Researcher: The target is a nucleotidyltransferase substrate binding protein from a Bacillota bacterium: MDRLTERLQSAKRALTNLDEALTIEIPSALERDATIKRFELAFEAAWKAVKEYLWVHEGLDLASPKSVIRSCREIGLLSEEQTVTVLRMTDDRNLAVHTYNDALAEEIYSRIREHAILLNHWLKAIYRYF

The starting nanobody, numbered sequentially along its chain, is: EVQLVESGGGLVQPGGSLRLSCAASGFTFSDYSMAWFRQAPGKEREFVAESLSESDIFYGASVVGRFTMSRDDSKNTVYLQMNSLRAEDTAVYYCAANLKESVSLHFAYWGQGTLVTVSS

Folding the sequences together gives this model.
């Protein structure tokens, strides 16, 4: 199994775990925080898969999520509007990792379903089979 | 019963254009994300494009800039405008549908496909 395939599978598993958390209609604070953590993991797995795709298929060796996202715009994989949205998602992931208070957690949580949908579409752009 | 019926496939020369249609029935169209996939002989099925709404559309890396997907909720129909066709675009093209709220990579409903052949 090659490295790109392994990263795609890891991203699929992380997104599945996030989706399960998102089925909770009225989460407790613990469930909310777990959902935020699953978003962080899904984001990490997804951008690493896209990074590997860009290395294998475009010869680009990129070191950060935002450089990966901007390269996707440059090669046409993301529109300008989609790029802005993915960059904003990156900001939420960074906030989630570095800040822990209930008000911020609730704000980040309110956007996670939209993020999960976006992560799925970003992954689909490089995914050869379903 | 859910039905997805593709049409518009055929033989076209390299550099040419073709427009595919997919008529959907048996579900509330506006609740569903609609997608195009393709499968070339001996290859795995490949993502082509997906429309969550008339304005929110994603494309696969192999077709971006050449193909345009559109969706008409009033007619329960999606379209795929294929321009600058190449031999590697030869495949059976499938219409697929899944609930918009689902984040699954697997689509619930599939059409039977329409063959596109790009040959000189």
């Amino acid at each position: 199994m090659d490295r790109l395939t392994e990263r795609l599978q890891s991203a699929k598993r992380a997104l599945t775990n996030l989706d399960e958390a998102l089925t909770i209609e009225i989460p407790s604070a613990l469930e909310r925080d777990a959902t935020i953590k699953r978003f962080e993991l899904a984001f990490e797995a997804a951008w690493k898969a896209v990074k590997e795709y860009l290395w294998v298929h475009e010869g680009l060796d990129l070191a950060s999520p935002k450089s990966v996202i901007r390269s996707c715009r440059e090669i046409g994989l993301l529109s300008e509007e989609q790029t802005v949205t993915v960059l904003r998602m990156t900001d939420d992931r960074n906030l989630a990792v570095h800040t822990y208070n209930d008000a911020l957690a609730e704000e980040i949580y309110s956007r996670i379903r939209e993020h999960a949908i976006l992560l799925n579409h970003w992954l689909k752009a490089i995914y050869r089979y379903f | 019963e859910v039905q997805l019926v593709e049409s518009g496939g055929g033989l076209v020369q390299p550099g040419g254009s073709l427009r595919l249609s997919c008529a959907a029935s048996g579900f509330t169209f506006s609740d569903y994300s609609m997608a195009w996939f393709r499968q070339a002989p001996g290859k795995e099925r490949e993502f082509v494009a997906e429309s969550l709404s008339e304005s929110d559309i994603f494309y696969g890396a192999s077709v971006v800039g050449r193909f345009t997907m559109s969706r008409d909720d009033s007619k329960n129909t999606v379209y795929l405008q294929m321009n600058s066709l190449r031999a590697e675009d030869t495949a059976v093209y499938y219409c697929a549908a899944n609930l918009k709220e689902s984040v699954s990579l697997h689509f619930a409903y599939w059409g039977q496909g329409t063959l596109v052949t790009v040959s000189s």

Modeller: All structures and effects here are computed predictions, plausible but unverified by measurement.

Researcher: The binder's Y59, in CDR2, only grazes target L77 and A125. Does Y59V strengthen binding?

Modeller: No, predicted binding gets weaker, and the mutant has no reliable bound position. Such light contacts hardly explain that, though the tyrosine may support the nanobody's own structure.

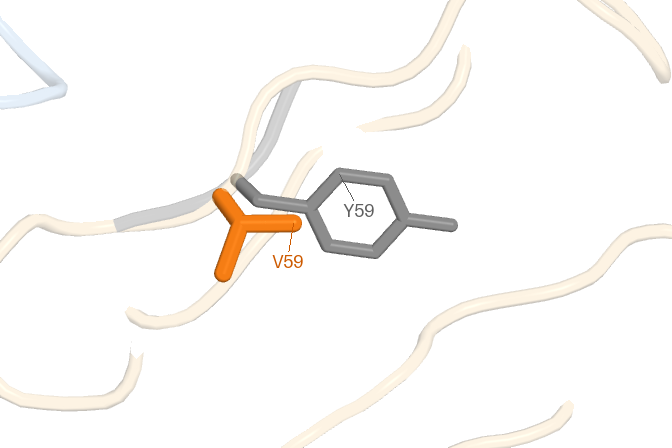
Y59V, with the old side chain gray and the new one orange; target residues, blue in close-ups, are too distant to appear. The close-ups each come from a single predicted structure, whose polar contacts are dashed; the discussion ignores those that don't recur across predictions.

Researcher: L105 in CDR3 rests against target K12, N120 and F130. Does the L105Y mutant bind less well than the running best?

Modeller: Yes, it is predicted to bind less well. Its placement is uncertain, but tyrosine's shape or polar hydroxyl may suit this spot poorly.

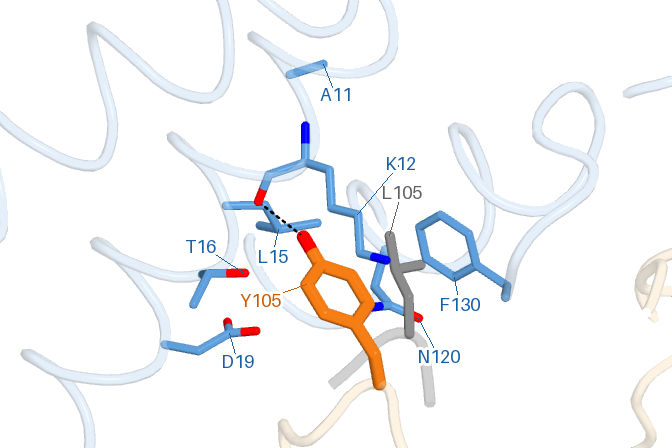
L105Y near target K12, L15, D19, N120 and F130.

Researcher: F58 in CDR2 lies against target Q82, L118 and H121. V103 in CDR3 touches target D19 and A116, with a backbone hydrogen bond to N120. If the running best acquires F58H/V103I, which way does binding move?

Modeller: Downward, the predictions suggest, with no dependable arrangement of the complex. A more polar ring could be unwelcome beside target L118, but either mutation may be responsible.

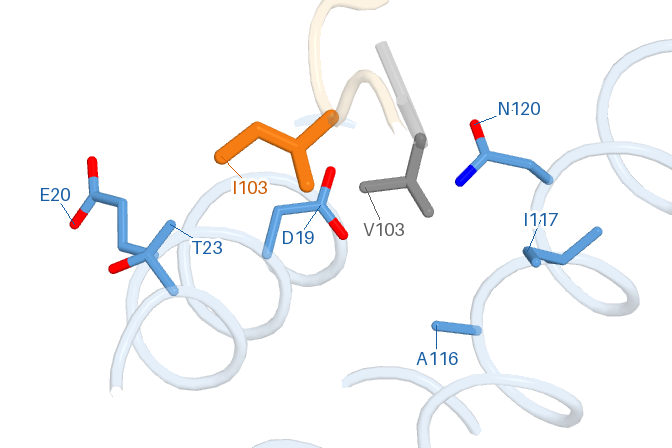
V103I, overlaid on the earlier design's pose, near target D19, A116, I117 and N120.

Researcher: L52 in CDR2 touches target H121, while L99 in CDR3 has no lasting target contact. Does L52I/L99G leave affinity intact?

Modeller: No, predicted affinity drops, and no clear binding mode emerges. Isoleucine's branching might fit poorly, or glycine might loosen CDR3; the two cannot be separated.

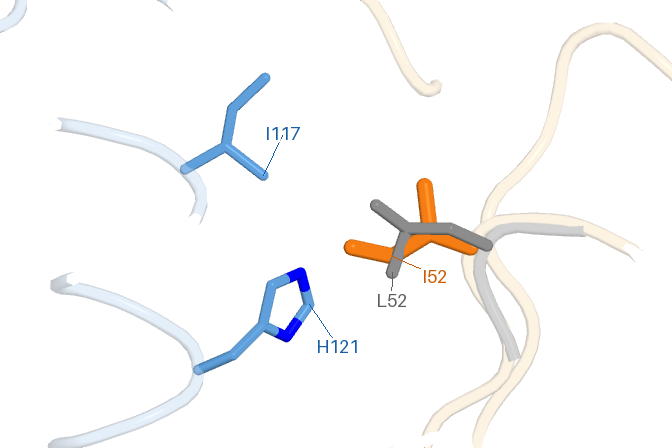
L52I, overlaid on the earlier design's pose, beside target I117 and H121.

Researcher: Does V103A, trimming the binder's valine next to target D19 and A116, strengthen binding?

Modeller: No, modelled binding stays about the same. Alanine loses target A116 but keeps D19 and the backbone bond to N120. Elsewhere, binder E46 gains a salt bridge to target R128 and binder F47 meets target A125, perhaps compensating. The starting design remains the running best.

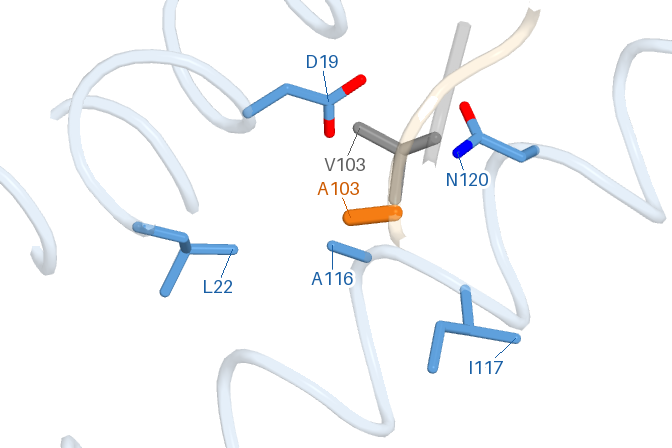
V103A among target D19, L22, A116, I117 and N120.

Researcher: F58M replaces the binder's ring against target Q82, L118 and H121. Does this mutant bind less well?

Modeller: Yes, less well in the predictions, and it cannot be placed with confidence. Methionine is hydrophobic but flexible, so the site may need a flat, rigid ring.

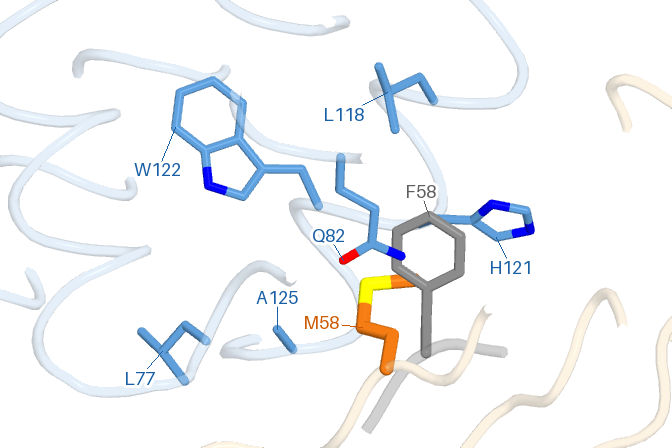
F58M near target L77, Q82, L118, H121 and W122.

Researcher: Suppose the same phenylalanine becomes asparagine, F58N. Where does binding go?

Modeller: Most likely down, again without a trustworthy modelled complex. A small polar amide probably cannot cover target L118 and H121 as the ring does.

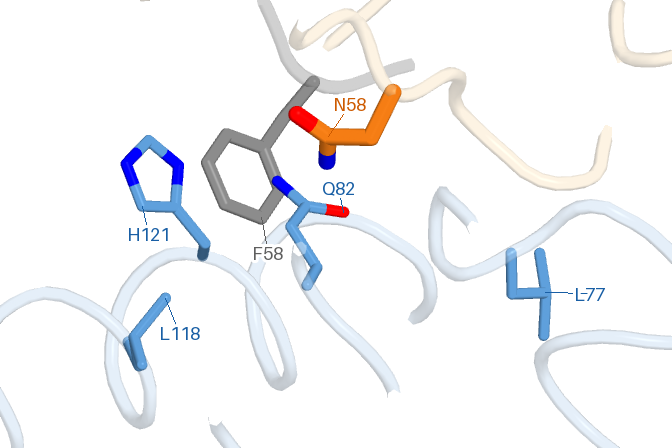
F58N beside target L77, Q82, L118 and H121.

Researcher: In CDR3, E101 just brushes target R113, and L105 still meets target K12, N120 and F130. Does E101D/L105W leave affinity intact?

Modeller: Predicted affinity actually increases greatly, and this becomes the running best. W105 spans target K12, L123, K124, Y127 and F130 and hydrogen-bonds to N120, while binder D101 only skims target I117. In the framework, R45 gains a backbone bond with target F130 and E46 a salt bridge with target R128, although binder V103 loses its bond to N120.

Tryptophan offers a broad nonpolar face and a hydrogen-bond donor, a plausible explanation, but the paired mutations leave the credit unassigned.

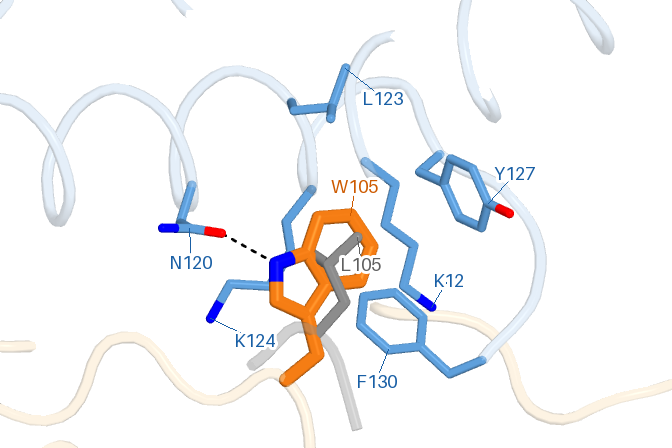
L105W among target K12, N120, L123, K124, Y127 and F130.

Researcher: Binder V103 now touches target D19, A116 and I117. Does V103L strengthen binding?

Modeller: Yes, computed binding is far stronger, and the mutation is carried forward. Leucine has the same partners, so the contacts alone do not explain the gain. Its longer reach may fill the space against these helices more snugly.

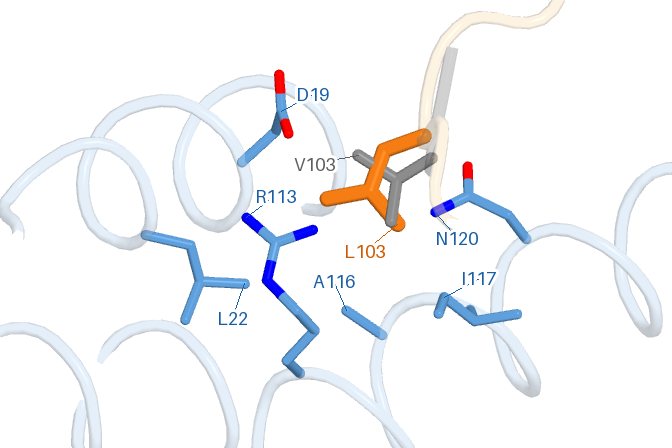
V103L near target D19, L22, A116, I117 and N120.

Researcher: N98 in CDR3 makes no persistent contact with the target. Does the N98Q mutant bind less well than the running best?

Modeller: No, it is expected to bind about as well. Glutamine also stays off the target, so lengthening the amide probably matters little. The binder keeps N98.

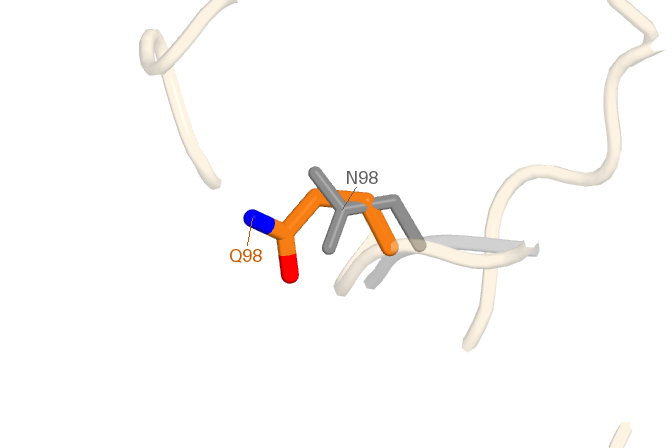
N98Q, with no target residue near enough to show.

Researcher: In CDR2, D56 hydrogen-bonds to target Q82, and F58 covers target Q82, L118 and H121. If the running best acquires D56Q/F58Y, which way does binding move?

Modeller: Sharply downward, by prediction. Y58 keeps the ring's partners, but Q56 loses hold of the target, and binder E46 parts from target Y129. The lost hydrogen bond could be costly, as could accommodating the new hydroxyl.

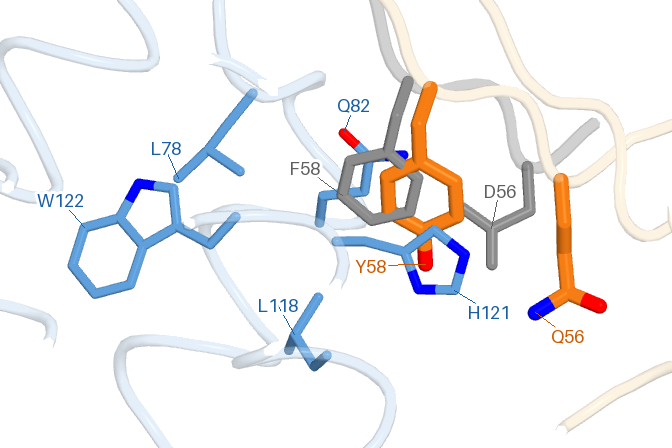
D56Q/F58Y near target L78, Q82, L118, H121 and W122.

Researcher: Binder W105 lies against target K12, L123, K124, Y127 and F130 and bonds to N120. Does W105R leave affinity intact?

Modeller: No, predicted affinity drops steeply. Arginine instead touches target L15 and N120 and forms a salt bridge with D19. Binder L103 picks up target L22, but framework F37 and E46 lose interactions with target F130, R128 and Y129. A new charge pair apparently cannot replace the broad aromatic packing.

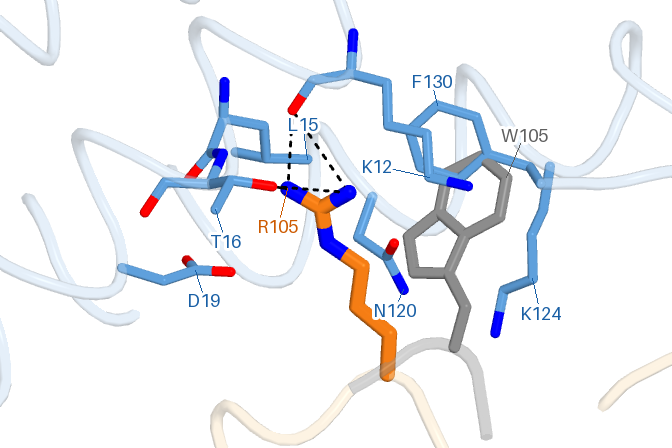
W105R near target K12, L15, D19, N120 and F130.

Researcher: F107 in CDR3 scarcely reaches target K124. Does F107Y strengthen binding?

Modeller: Yes, it strengthens predicted binding and joins the running best. Y107 hydrogen-bonds to target K124, and binder W105 adds packing against target N120. The hydroxyl probably gives the lysine a polar partner while the ring is preserved.

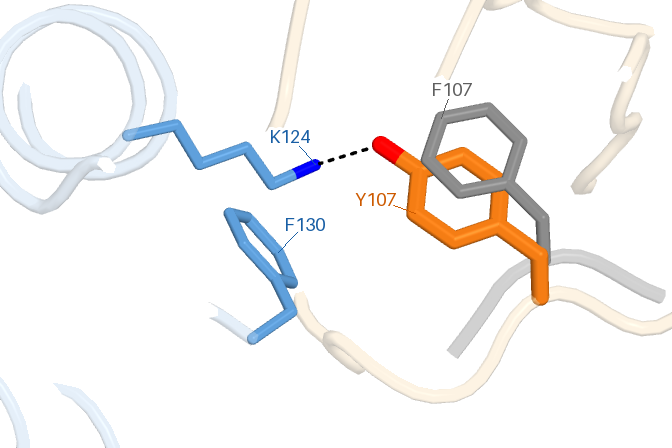
F107Y beside target K124 and F130.

Researcher: D56Y/W105Y changes the binder's aspartate bonded to target Q82 and its tryptophan nestled among target K12, N120, Y127 and their neighbours. Does this mutant bind less well?

Modeller: Yes, far less well in the predictions, with no credible bound arrangement. Tyrosine may be too bulky at 56 or a poor substitute for the double ring at 105. The latter would agree with L105Y, though this pair isolates neither.

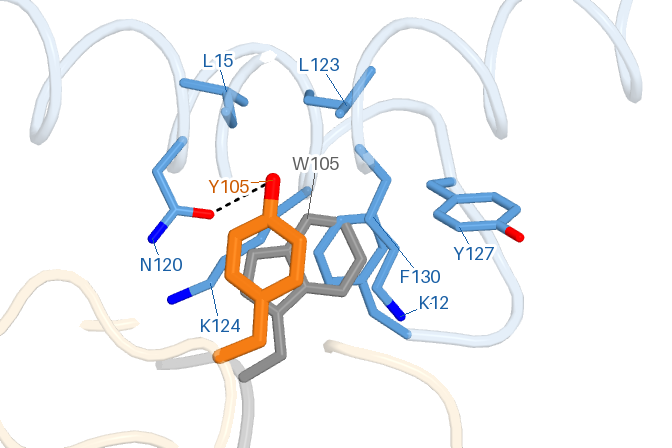
W105Y among target K12, N120, L123, K124, Y127 and F130.

Researcher: Binder F58 still sits against target Q82, L118 and H121. With F58Q, which direction would binding take?

Modeller: A large fall is predicted, and the new contacts are uncertain. As with methionine and asparagine, losing the aromatic face is the likely cost.

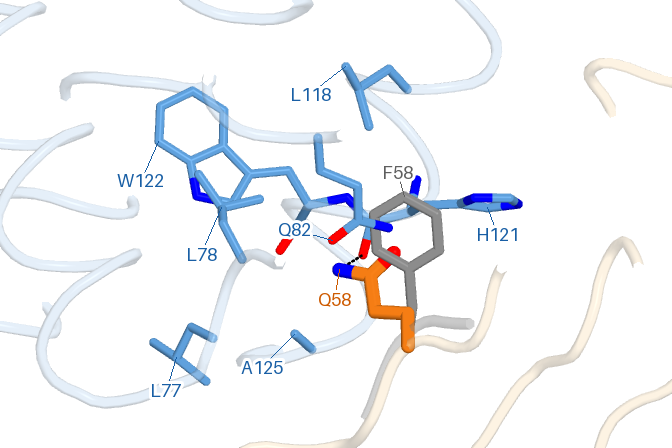
F58Q near target L77, L78, Q82, L118 and H121.

Researcher: In CDR2, E50 touches and hydrogen-bonds to target H121 and forms a salt bridge with K124. Binder L52 also leans on that histidine. Does E50W/L52K leave affinity intact?

Modeller: No, modelled affinity drops a long way. W50 contacts target I117 and H121 and still bonds to the histidine, but the salt bridge disappears, and K52 merely grazes I117. Binder F58 gains target L78, while W105 loses target N120 and Y107 its bond to target K124. Added bulk and a shift toward positive charge may both disturb this polar network.

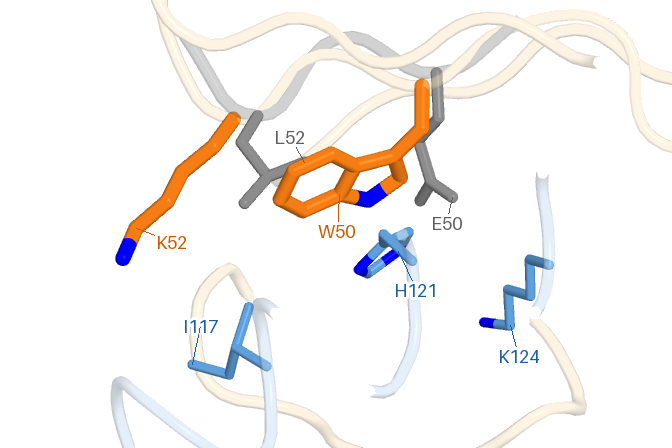
E50W/L52K beside target I117, H121 and K124.

Researcher: Which design is best overall?

Modeller: The one carrying E101D/V103L/L105W/F107Y, predicted to bind far better than the start, with a confidently modelled interface: EVQLVESGGGLVQPGGSLRLSCAASGFTFSDYSMAWFRQAPGKEREFVAESLSESDIFYGASVVGRFTMSRDDSKNTVYLQMNSLRAEDTAVYYCAANLKDSLSWHYAYWGQGTLVTVSS

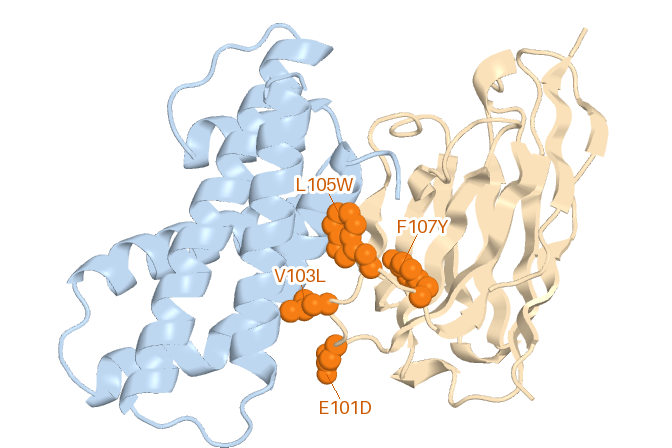
The final complex, with the target pale blue, the binder pale orange and the E101D/V103L/L105W/F107Y side chains as orange spheres.

Researcher: What does this target want from a binder?

Modeller: The predictions favor close nonpolar packing, supported by hydrogen bonds, along the target helix bearing N120, H121 and K124. In CDR3, that means tryptophan at 105 reaching target L123, Y127 and F130, leucine at 103 against target A116 and I117, and tyrosine at 107 bonding to target K124. Binder D101 ends up with a backbone bond to target R113, though its own contribution is unknown.

In CDR2, they favor phenylalanine at 58. Keeping the acidic E50 and D56 and the nonpolar L52 also looks sensible, although that evidence comes only from paired mutations. Framework F37 and E44 through F47 hold the target's terminal loop, R128 to F130.

The predictions argue against nonaromatic residues at binder position 58, tyrosine or arginine at 105, and valine in place of Y59, even though that tyrosine hardly meets the target.